# A nanobody against a STAS/SEC14 domain-containing protein

A histidine, able both to form hydrogen bonds and to lay its ring against other side chains, marks a largely helical site on a STAS/SEC14 domain-containing protein from Parvularculaceae. The sequence used here may be just one domain of that protein. All structures and binding effects are computed, not measured, and may be mistaken.

Target: MAEAAQLQIQDDIARAFSVKAQRTFYRENNQVYAIVGANPELKVVSDVWFDRFDTQQEFQDVLKYILSLFHTGRYRYWLADLRFLKSEFGDSEHWLVNTLVPAIVGAGLQREAVVLPDTSSCDDVKKMYSTATHALEVLADEKIRGFHDIALARRWLLEGETP

Starting nanobody: EVQLQASGGGLVQAGGSLRLSCAASRSIASSLSNGWYRQAPGKQRELVASILRNGRTIYPDSVKGRFAISRDNAENTVYLQMNSLKPEDTAVYYCNTFTSDEDLFWGQGTQVTVSS

Predicted complex (target, then binder):
């Protein structure tokens, strides 16, 4: 049941970005919590999250893998799909903003688009949205932007701002 | 686990130079990248210089032409040569390494203060 739902969730990312799954990440109970995909022709790495990660290590494993993909030199753009994540970042926000994001810029990142959940859902989703928005403001060099619409995210990610 | 020791910071007059060193407790020859970053009070940590395994270097426009990163694999040390320093370069400078095992390690930092 969880695998079938995950396949349905990935479909619009696969259509929009033509990404192929590169690595699937599992919690200790053998449930998928993230899938990283890539399309080297578009120079895009994507990550889609499901439900929750249980530990900081689980969060970091995914992001360190993404960092390794940028070190191949084949990628410039990063799409993070948070629409189906139901847990807060918690202490992982500090690590992400102060440790991982600077390192991925050092590996050649040009832009990241973050697809955010609908803020009308619940309090945990509102906290995650606020956290992601704060991270975006902290990074203030226009490399990272949040979206609720995949088509808008794709346009900005691949083309940047148009005058 | 890799321990990184950053050193070489200090007080310097505008227009001066400093050389920072980042000594690693283990070999960095196979690391995917090594880099220098800085953080001023109230600001986010930002890239200053990165050197990739293949020797490619990456610099933001704010330091390009003034700063140079290099790596000495025999000494397990990464250097940052900083020339034509400006008061805006004042910050704590941190080094990192990203290993072939997909592990990211950071040093504790060294203070650089540039007086006008």
């Amino acid at each position: 049941m969880a695998e079938a739902a995950q396949l349905q969730i990935q479909d619009d990312i696969a259509r929009a970005f033509s990404v192929k799954a590169q690595r699937t990440f599992y919690r200790e109970n053998n449930q998928v919590y993230a899938i990283v995909g890539a399309n080297p022709e578009l120079k895009v790495v994507s990550d889609v999250w499901f439900d929750r990660f249980d530990t900081q290590q689980e969060f970091q494993d995914v992001l360190k893998y993404i960092l390794s993909l940028f070190h191949t030199g084949r990628y410039r753009y990063w799409l993070a799909d948070l629409r189906f994540l139901k847990s807060e970042f918690g202490d992982s926000e500090h690590w992400l903003v102060n440790t991982l994001v600077p390192a991925i810029v050092g590996a050649g990142l040009q832009r990241e688009a973050v697809v955010l959940p609908d803020t009308s859902s619940c309090d945990d989703v509102k906290k995650m949205y606020s956290t992601a928005t704060h991270a975006l403001e902290v990074l203030a060099d226009e490399k990272i932007r949040g979206f609720h619409d995949i088509a808008l995210a794709r346009r900005w990610l691949l083309e940047g701002e148009t005058p | 686990e890799v321990q990184l020791q950053a050193s070489g910071g200090g007080l310097v007059q505008a227009g001066g130079s400093l050389r920072l060193s980042c000594a690693a407790s283990r070999s960095i020859a196979s690391s995917l990248s090594n880099g220098w970053y800085r953080q001023a009070p109230g600001k986010q940590r930002e890239l200053v210089a990165s050197i990739l395994r293949n020797g490619r270097t990456i610099y933001p426009d704010s330091v390009k032409g003034r700063f140079a990163i290099s790596r000495d694999n025999a000494e397990n040390t990464v250097y940052l040569q900083m020339n034509s320093l400006k008061p805006e370069d004042t910050a704590v400078y941190y080094c990192n390494t990203f290993t072939s095992d997909e592990d990211l390690f950071w040093g504790q930092g060294t203070q650089v203060t540039v007086s006008s």

Numbering runs sequentially along each chain and follows no antibody scheme. The binder's CDR loops gather around the target's His71, Leu67 and Gly106, while its framework covers the area around target Pro102. Each step makes one binder substitution in the parent sequence, the best design so far, and is judged against it.

## Leu52 to Tyr

Leu52 in CDR2 only grazes the target's His71 and Gly106. Substituting Tyr is predicted to destabilize the complex severely. The variant has no reliable modelled placement, which suggests that light contact need not mean room for an aromatic ring.

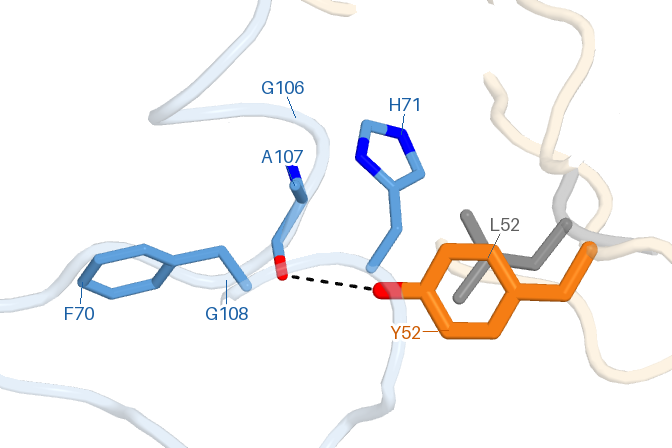
Leu52 to Tyr near target Phe70, His71 and Gly106 to Gly108, with the old side chain gray, the new one orange and target residues blue. In every panel, a dashed line is a polar contact in that particular model; the text follows the consensus of the predictions, so the two can differ.

## Ser33 to Leu

In CDR1, Ser33 rests against target His71 and hydrogen-bonds to it. With Leu here, predicted affinity falls sharply, and the binding geometry becomes uncertain. Leucine has no hydroxyl, so the loss of that bond is a likely cause.

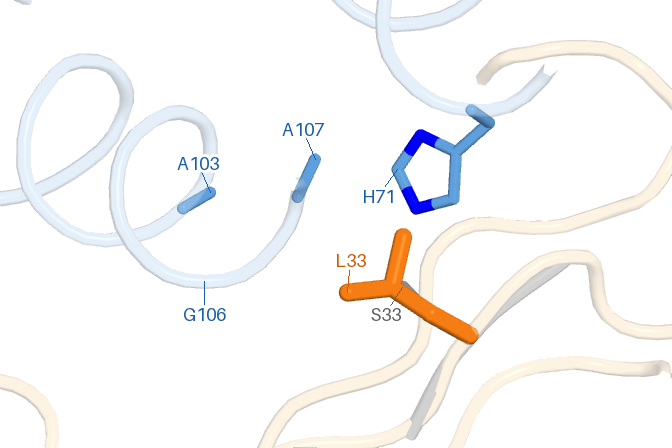
Ser33 to Leu, overlaid on the parent complex, with target His71, Ala103, Gly106 and Ala107.

## Asp103 to Ser

The binder's Asp103, in CDR3, lies at the edge of contact with target Lys64. The Ser variant is a poorer predicted binder. Serine keeps no lasting contact with the target, and it probably forfeits a useful attraction between acid and lysine.

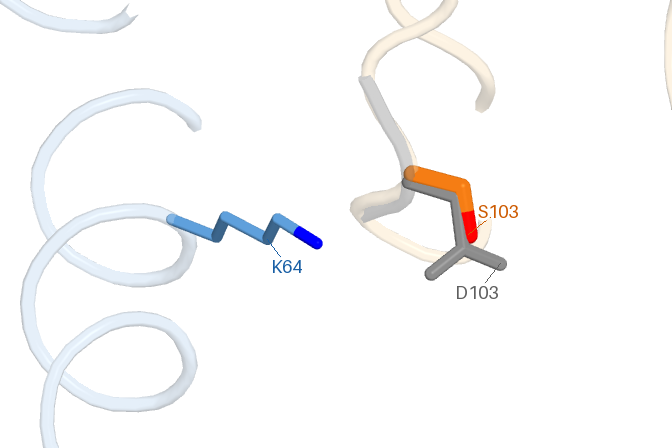
Asp103 to Ser beside target Lys64.

## Phe98 to Leu

Phe98 of CDR3 lies against the target's Leu67, Ser68 and His71. Changing it to Leu leaves predicted affinity about level, so the parent stays.

Leu98 meets target Ala103 instead, and the nanobody shifts. Among other changes, binder Tyr37 gains a hydrogen bond to the backbone of target Pro102, while Ser33 loses its hold on His71. Gains and losses may cancel, and an aromatic ring appears dispensable here.

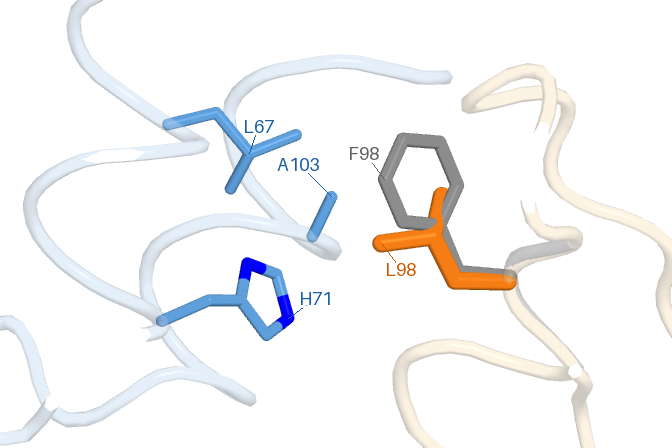
Phe98 to Leu with target Leu67, His71 and Ala103, the parent overlaid on the variant complex.

## Ser50 to Val

Ser50 in CDR2 sits against target Gly106 and hydrogen-bonds to its backbone. Val is predicted to bind far worse, and no trustworthy complex emerges. Glycine leaves the backbone open to close approach, and valine presumably crowds it while offering no side-chain hydrogen bond.

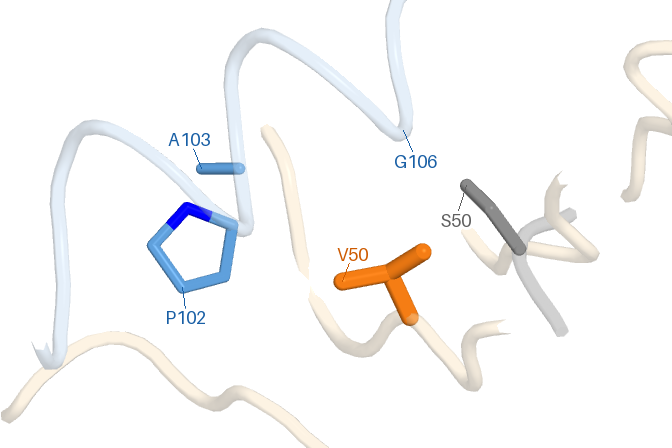
Ser50 to Val with target Pro102, Ala103 and Gly106.

## Leu104 to Ile

Leu104 of CDR3 touches the target's Leu67 and Ala103. Its isomer Ile is expected to be a weaker binder. Ile104 keeps Leu67 but trades Ala103 for Thr99. Both side chains are hydrophobic, so the likely difference is shape: isoleucine branches closer to the backbone.

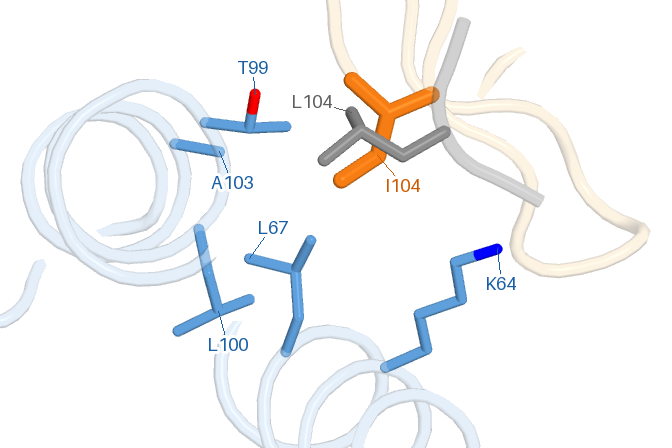
Leu104 to Ile with target Lys64, Leu67, Thr99, Leu100 and Ala103.

## Leu104 to Asn

The same leucine, against target Leu67 and Ala103, now becomes Asn. Predicted affinity falls steeply.

Asn104 touches target Thr99 and hydrogen-bonds to the backbone of Asn98. The nanobody moves, making some new contacts but loosening those with target His71 and Leu139. The new hydrogen bond apparently cannot make up for a well-fitted nonpolar side chain.

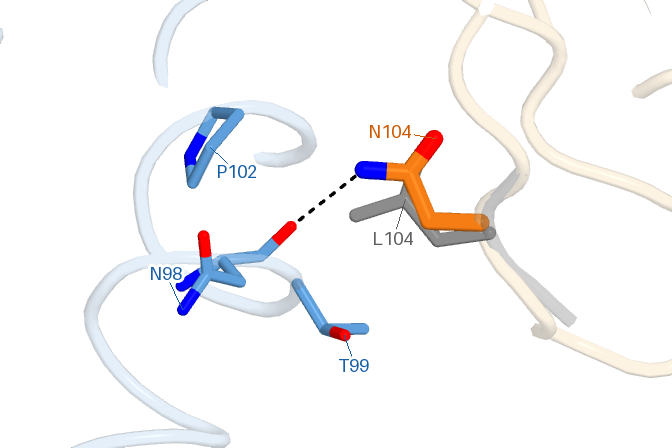
Leu104 to Asn with target Asn98, Thr99 and Pro102, the parent overlaid on the variant complex.

## Glu102 to Val

Glu102 in CDR3 forms a salt bridge with target Arg23 and leans on Tyr65 and Ser68. Val is predicted to stabilize the complex, and this variant becomes the parent sequence.

Val102 lies against target Lys64 and Leu67, and the nanobody resettles. Binder Tyr37 and Arg56 gain hydrogen bonds to the backbones of target Pro102 and Gly73, respectively, and binder Ile58 reaches Gly108. Some packing against target Ser68, His71 and Ala103 is lost, though Ser33 keeps its hydrogen bond. Nonpolar contact with leucine and the hydrocarbon stem of lysine, together with the new seating, seems to outweigh the salt bridge.

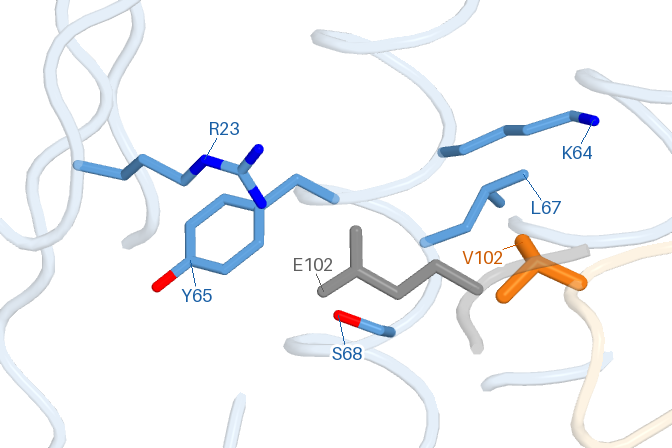
Glu102 to Val with target Arg23, Lys64, Tyr65, Leu67 and Ser68.

## Ser50 to Leu

In the new parent, Ser50 still touches target Gly106 and bonds to its backbone. The Leu variant is a much poorer predicted binder, without a dependable docking arrangement. Like valine, leucine adds bulk and removes the hydroxyl, so either effect could be responsible.

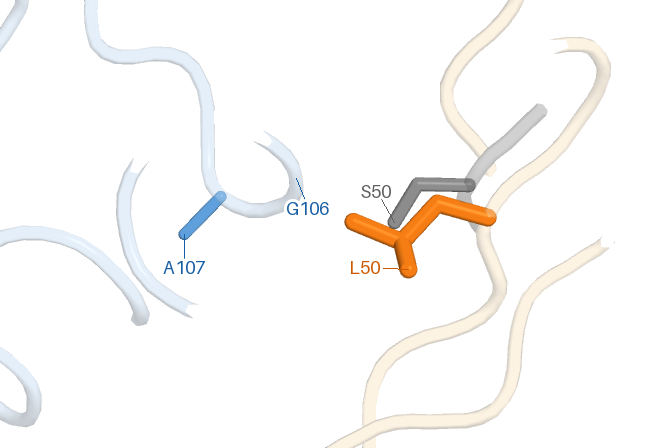
Ser50 to Leu with target Gly106 and Ala107.

## Ser33 to Ala

Ser33 now meets the target through its hydrogen bond to His71. Ala is predicted to destabilize the complex greatly, leaving the nanobody's position unresolved. Alanine is serine without the hydroxyl, so crowding is an unlikely explanation, and the hydrogen bond itself appears important.

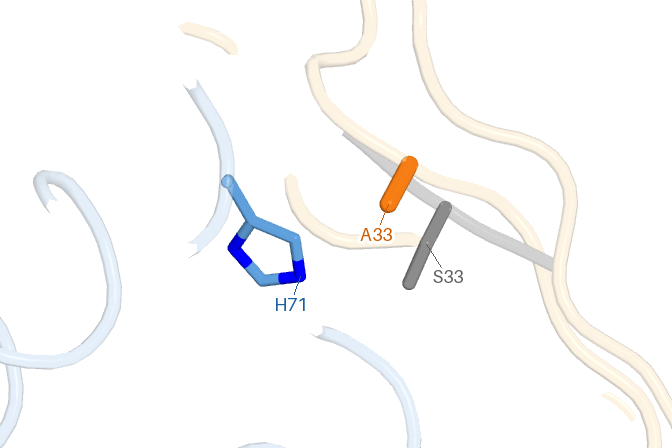
Ser33 to Ala beside target His71.

## Ser33 to Leu with Val102 present

Leu again replaces the serine bonded to target His71, this time in the Val102 parent. The variant is predicted to bind far worse and has no well-defined placement. The resettled interface seems to depend on this serine too.

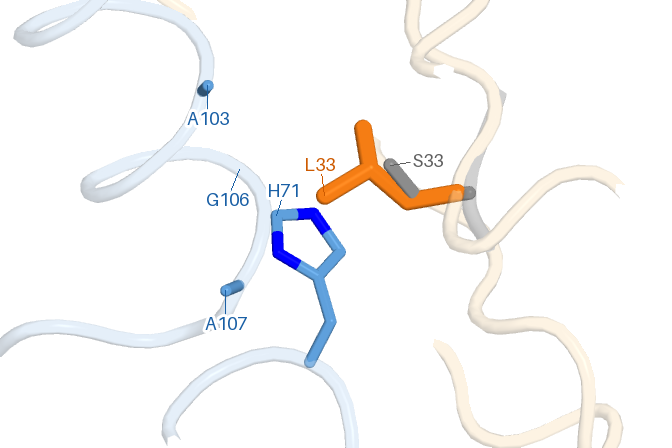
Ser33 to Leu, overlaid on the Val102 parent complex, with target His71, Ala103, Gly106 and Ala107.

## Phe98 to Met

In this parent, binder Phe98 touches target Leu67, His71 and Ala103. With Met, predicted affinity rises, and the substitution is carried forward alongside Val102.

Met98 keeps His71 and Ala103 but gives up Leu67, so the contacts alone do not explain the gain. Its flexible, unbranched chain may fit between the helices more easily than a rigid ring or the branched leucine, although Leu was tested in a different parent.

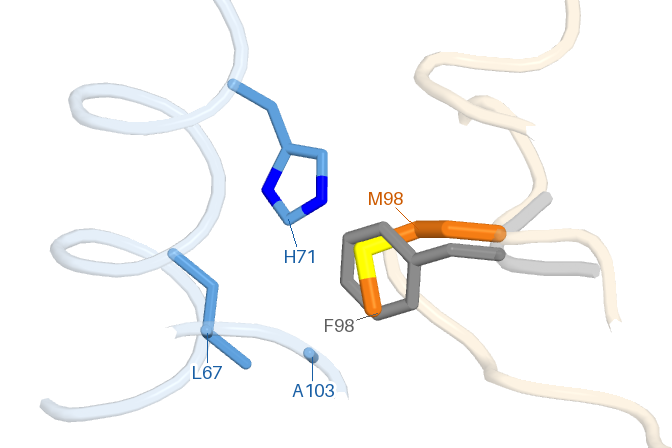
Phe98 to Met with target Leu67, His71 and Ala103.

## Ser33 to Arg

With Met98 and Val102 in place, Arg replaces Ser33, still the hydrogen-bond partner of target His71. This is expected to be a much weaker binder, and its orientation on the target is unclear. Arginine can donate hydrogen bonds, but it is probably too long to reproduce serine's short-range one.

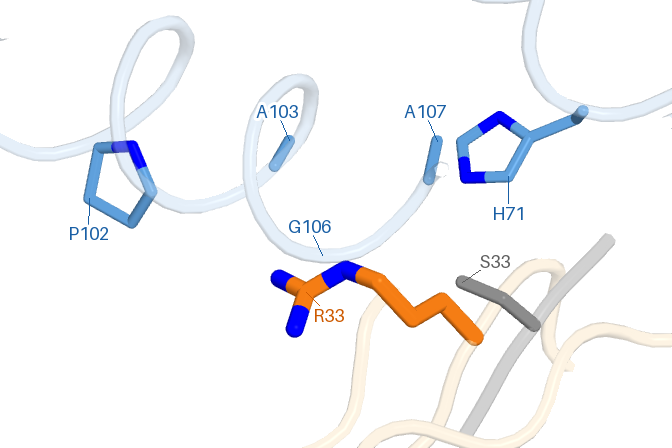
Ser33 to Arg with target His71, Pro102, Ala103, Gly106 and Ala107.

## Leu32 to Tyr

Leu32 in CDR1 also rests on target His71. On changing it to Tyr, predicted affinity falls a long way. No credible complex is available to show why, but the larger, stiffer side chain may not fit beside the histidine.

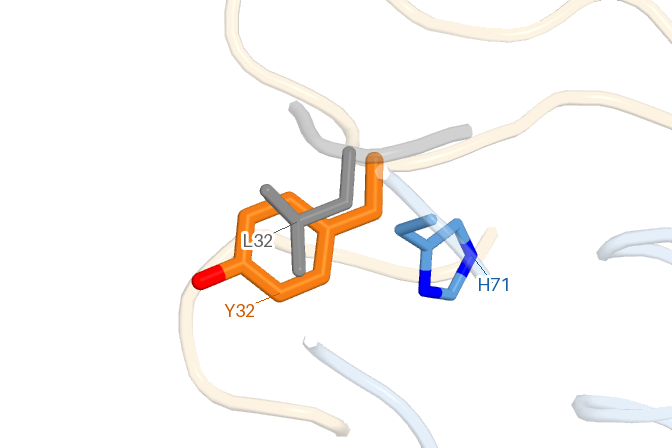
Leu32 to Tyr beside target His71.

## Ile58 to Pro

Ile58 in CDR2 covers target Ala107 and Gly108, where a helix ends. The Pro variant is predicted to bind much worse and lacks a settled position. Proline restricts the backbone and removes its amide hydrogen, so it may distort CDR2 as well as sacrifice the contact.

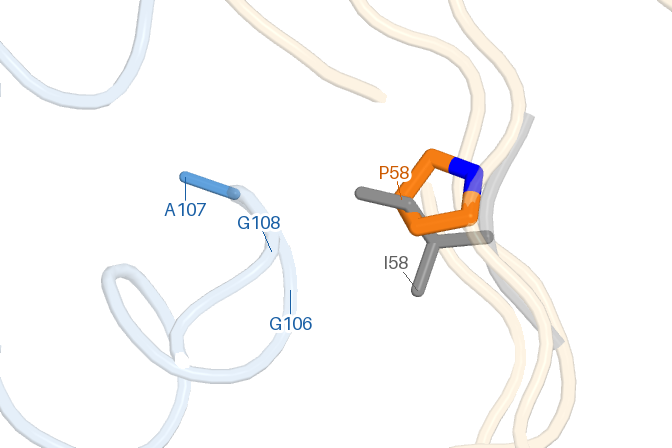
Ile58 to Pro with target Gly106, Ala107 and Gly108.

## Leu52 to Phe

Binder Leu52 now brushes target His71, Gly73, Gly106 and Ala107. Phe is predicted to destabilize the complex heavily, and the two chains find no convincing arrangement. Since Tyr fares similarly, the shared ring is a likelier culprit than tyrosine's hydroxyl.

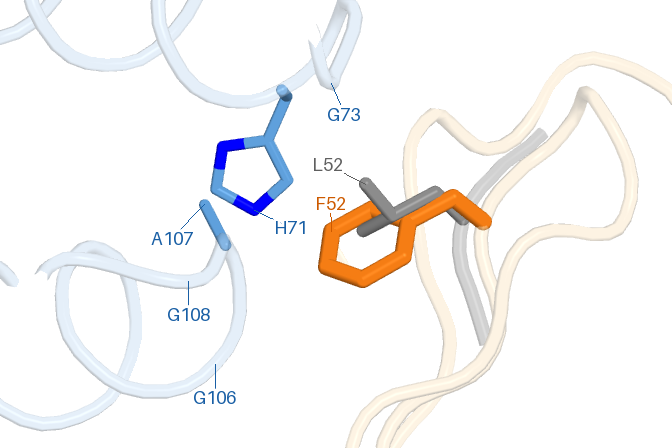
Leu52 to Phe, overlaid on the parent complex, with target His71, Gly73 and Gly106 to Gly108.

## Val102 to Phe

Binder Val102 lies against target Lys64 and Leu67. Phe leaves predicted affinity essentially unchanged, and Val is retained.

Phe102 keeps these contacts and adds Ser68, while binder Arg56 settles against target Gly73. However, the parent's salt bridge from Asp103 to target Lys64 is lost, as is the hydrogen bond from binder Trp106 to the backbone of target Asn98. The extra packing may simply offset these losses.

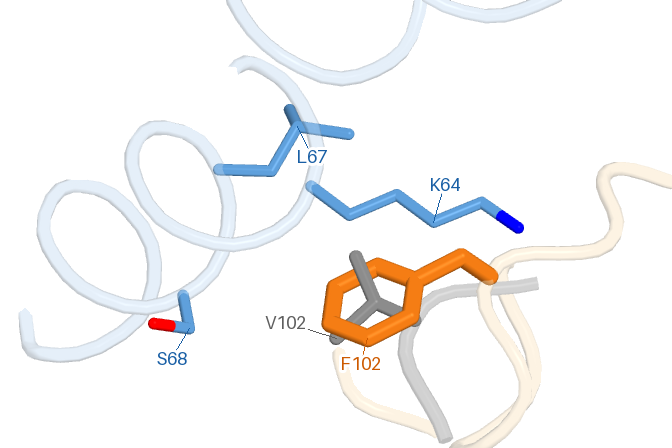
Val102 to Phe with target Lys64, Leu67 and Ser68.

## The resulting design

The best design combines Glu102 to Val with Phe98 to Met. It is a far better predicted binder than the starting nanobody, and its interface is modelled with confidence.

Final sequence: EVQLQASGGGLVQAGGSLRLSCAASRSIASSLSNGWYRQAPGKQRELVASILRNGRTIYPDSVKGRFAISRDNAENTVYLQMNSLKPEDTAVYYCNTMTSDVDLFWGQGTQVTVSS

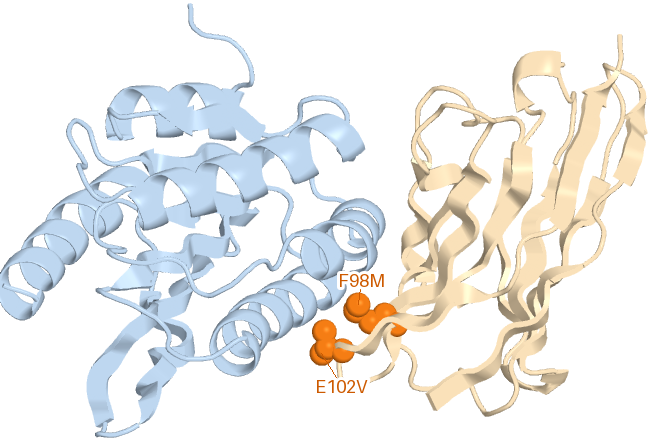
The whole final complex, with the target pale blue, the binder pale orange and the substituted side chains Met98 and Val102 as orange spheres.

## What this target wants from a binder

The predictions favor small hydroxyl side chains at binder positions 33 and 50, with Ser33 bonding to target His71 and Ser50 to the backbone of Gly106. Around them, they favor aliphatic residues: Leu32 against His71, Leu52 nearby, and Ile58 over target Ala107 and Gly108.

In CDR3, they favor nonpolar side chains of suitable shape. These are Met98 against target His71 and Ala103, Val or Phe at 102 against Lys64 and Leu67, and Leu104, which ends up against Thr99 and Pro102. Binder Asp103 supplies a negative charge for target Lys64. Framework residues Tyr37, Leu47 and Trp106 also contact the helix bearing target Pro102, but their importance is untested.

The predictions argue against replacing either serine, putting aromatic rings at 32 or 52, placing Pro at 58, removing the charge at 103, and using Ile or Asn at 104. They also give no reason to preserve the starting salt bridge to target Arg23.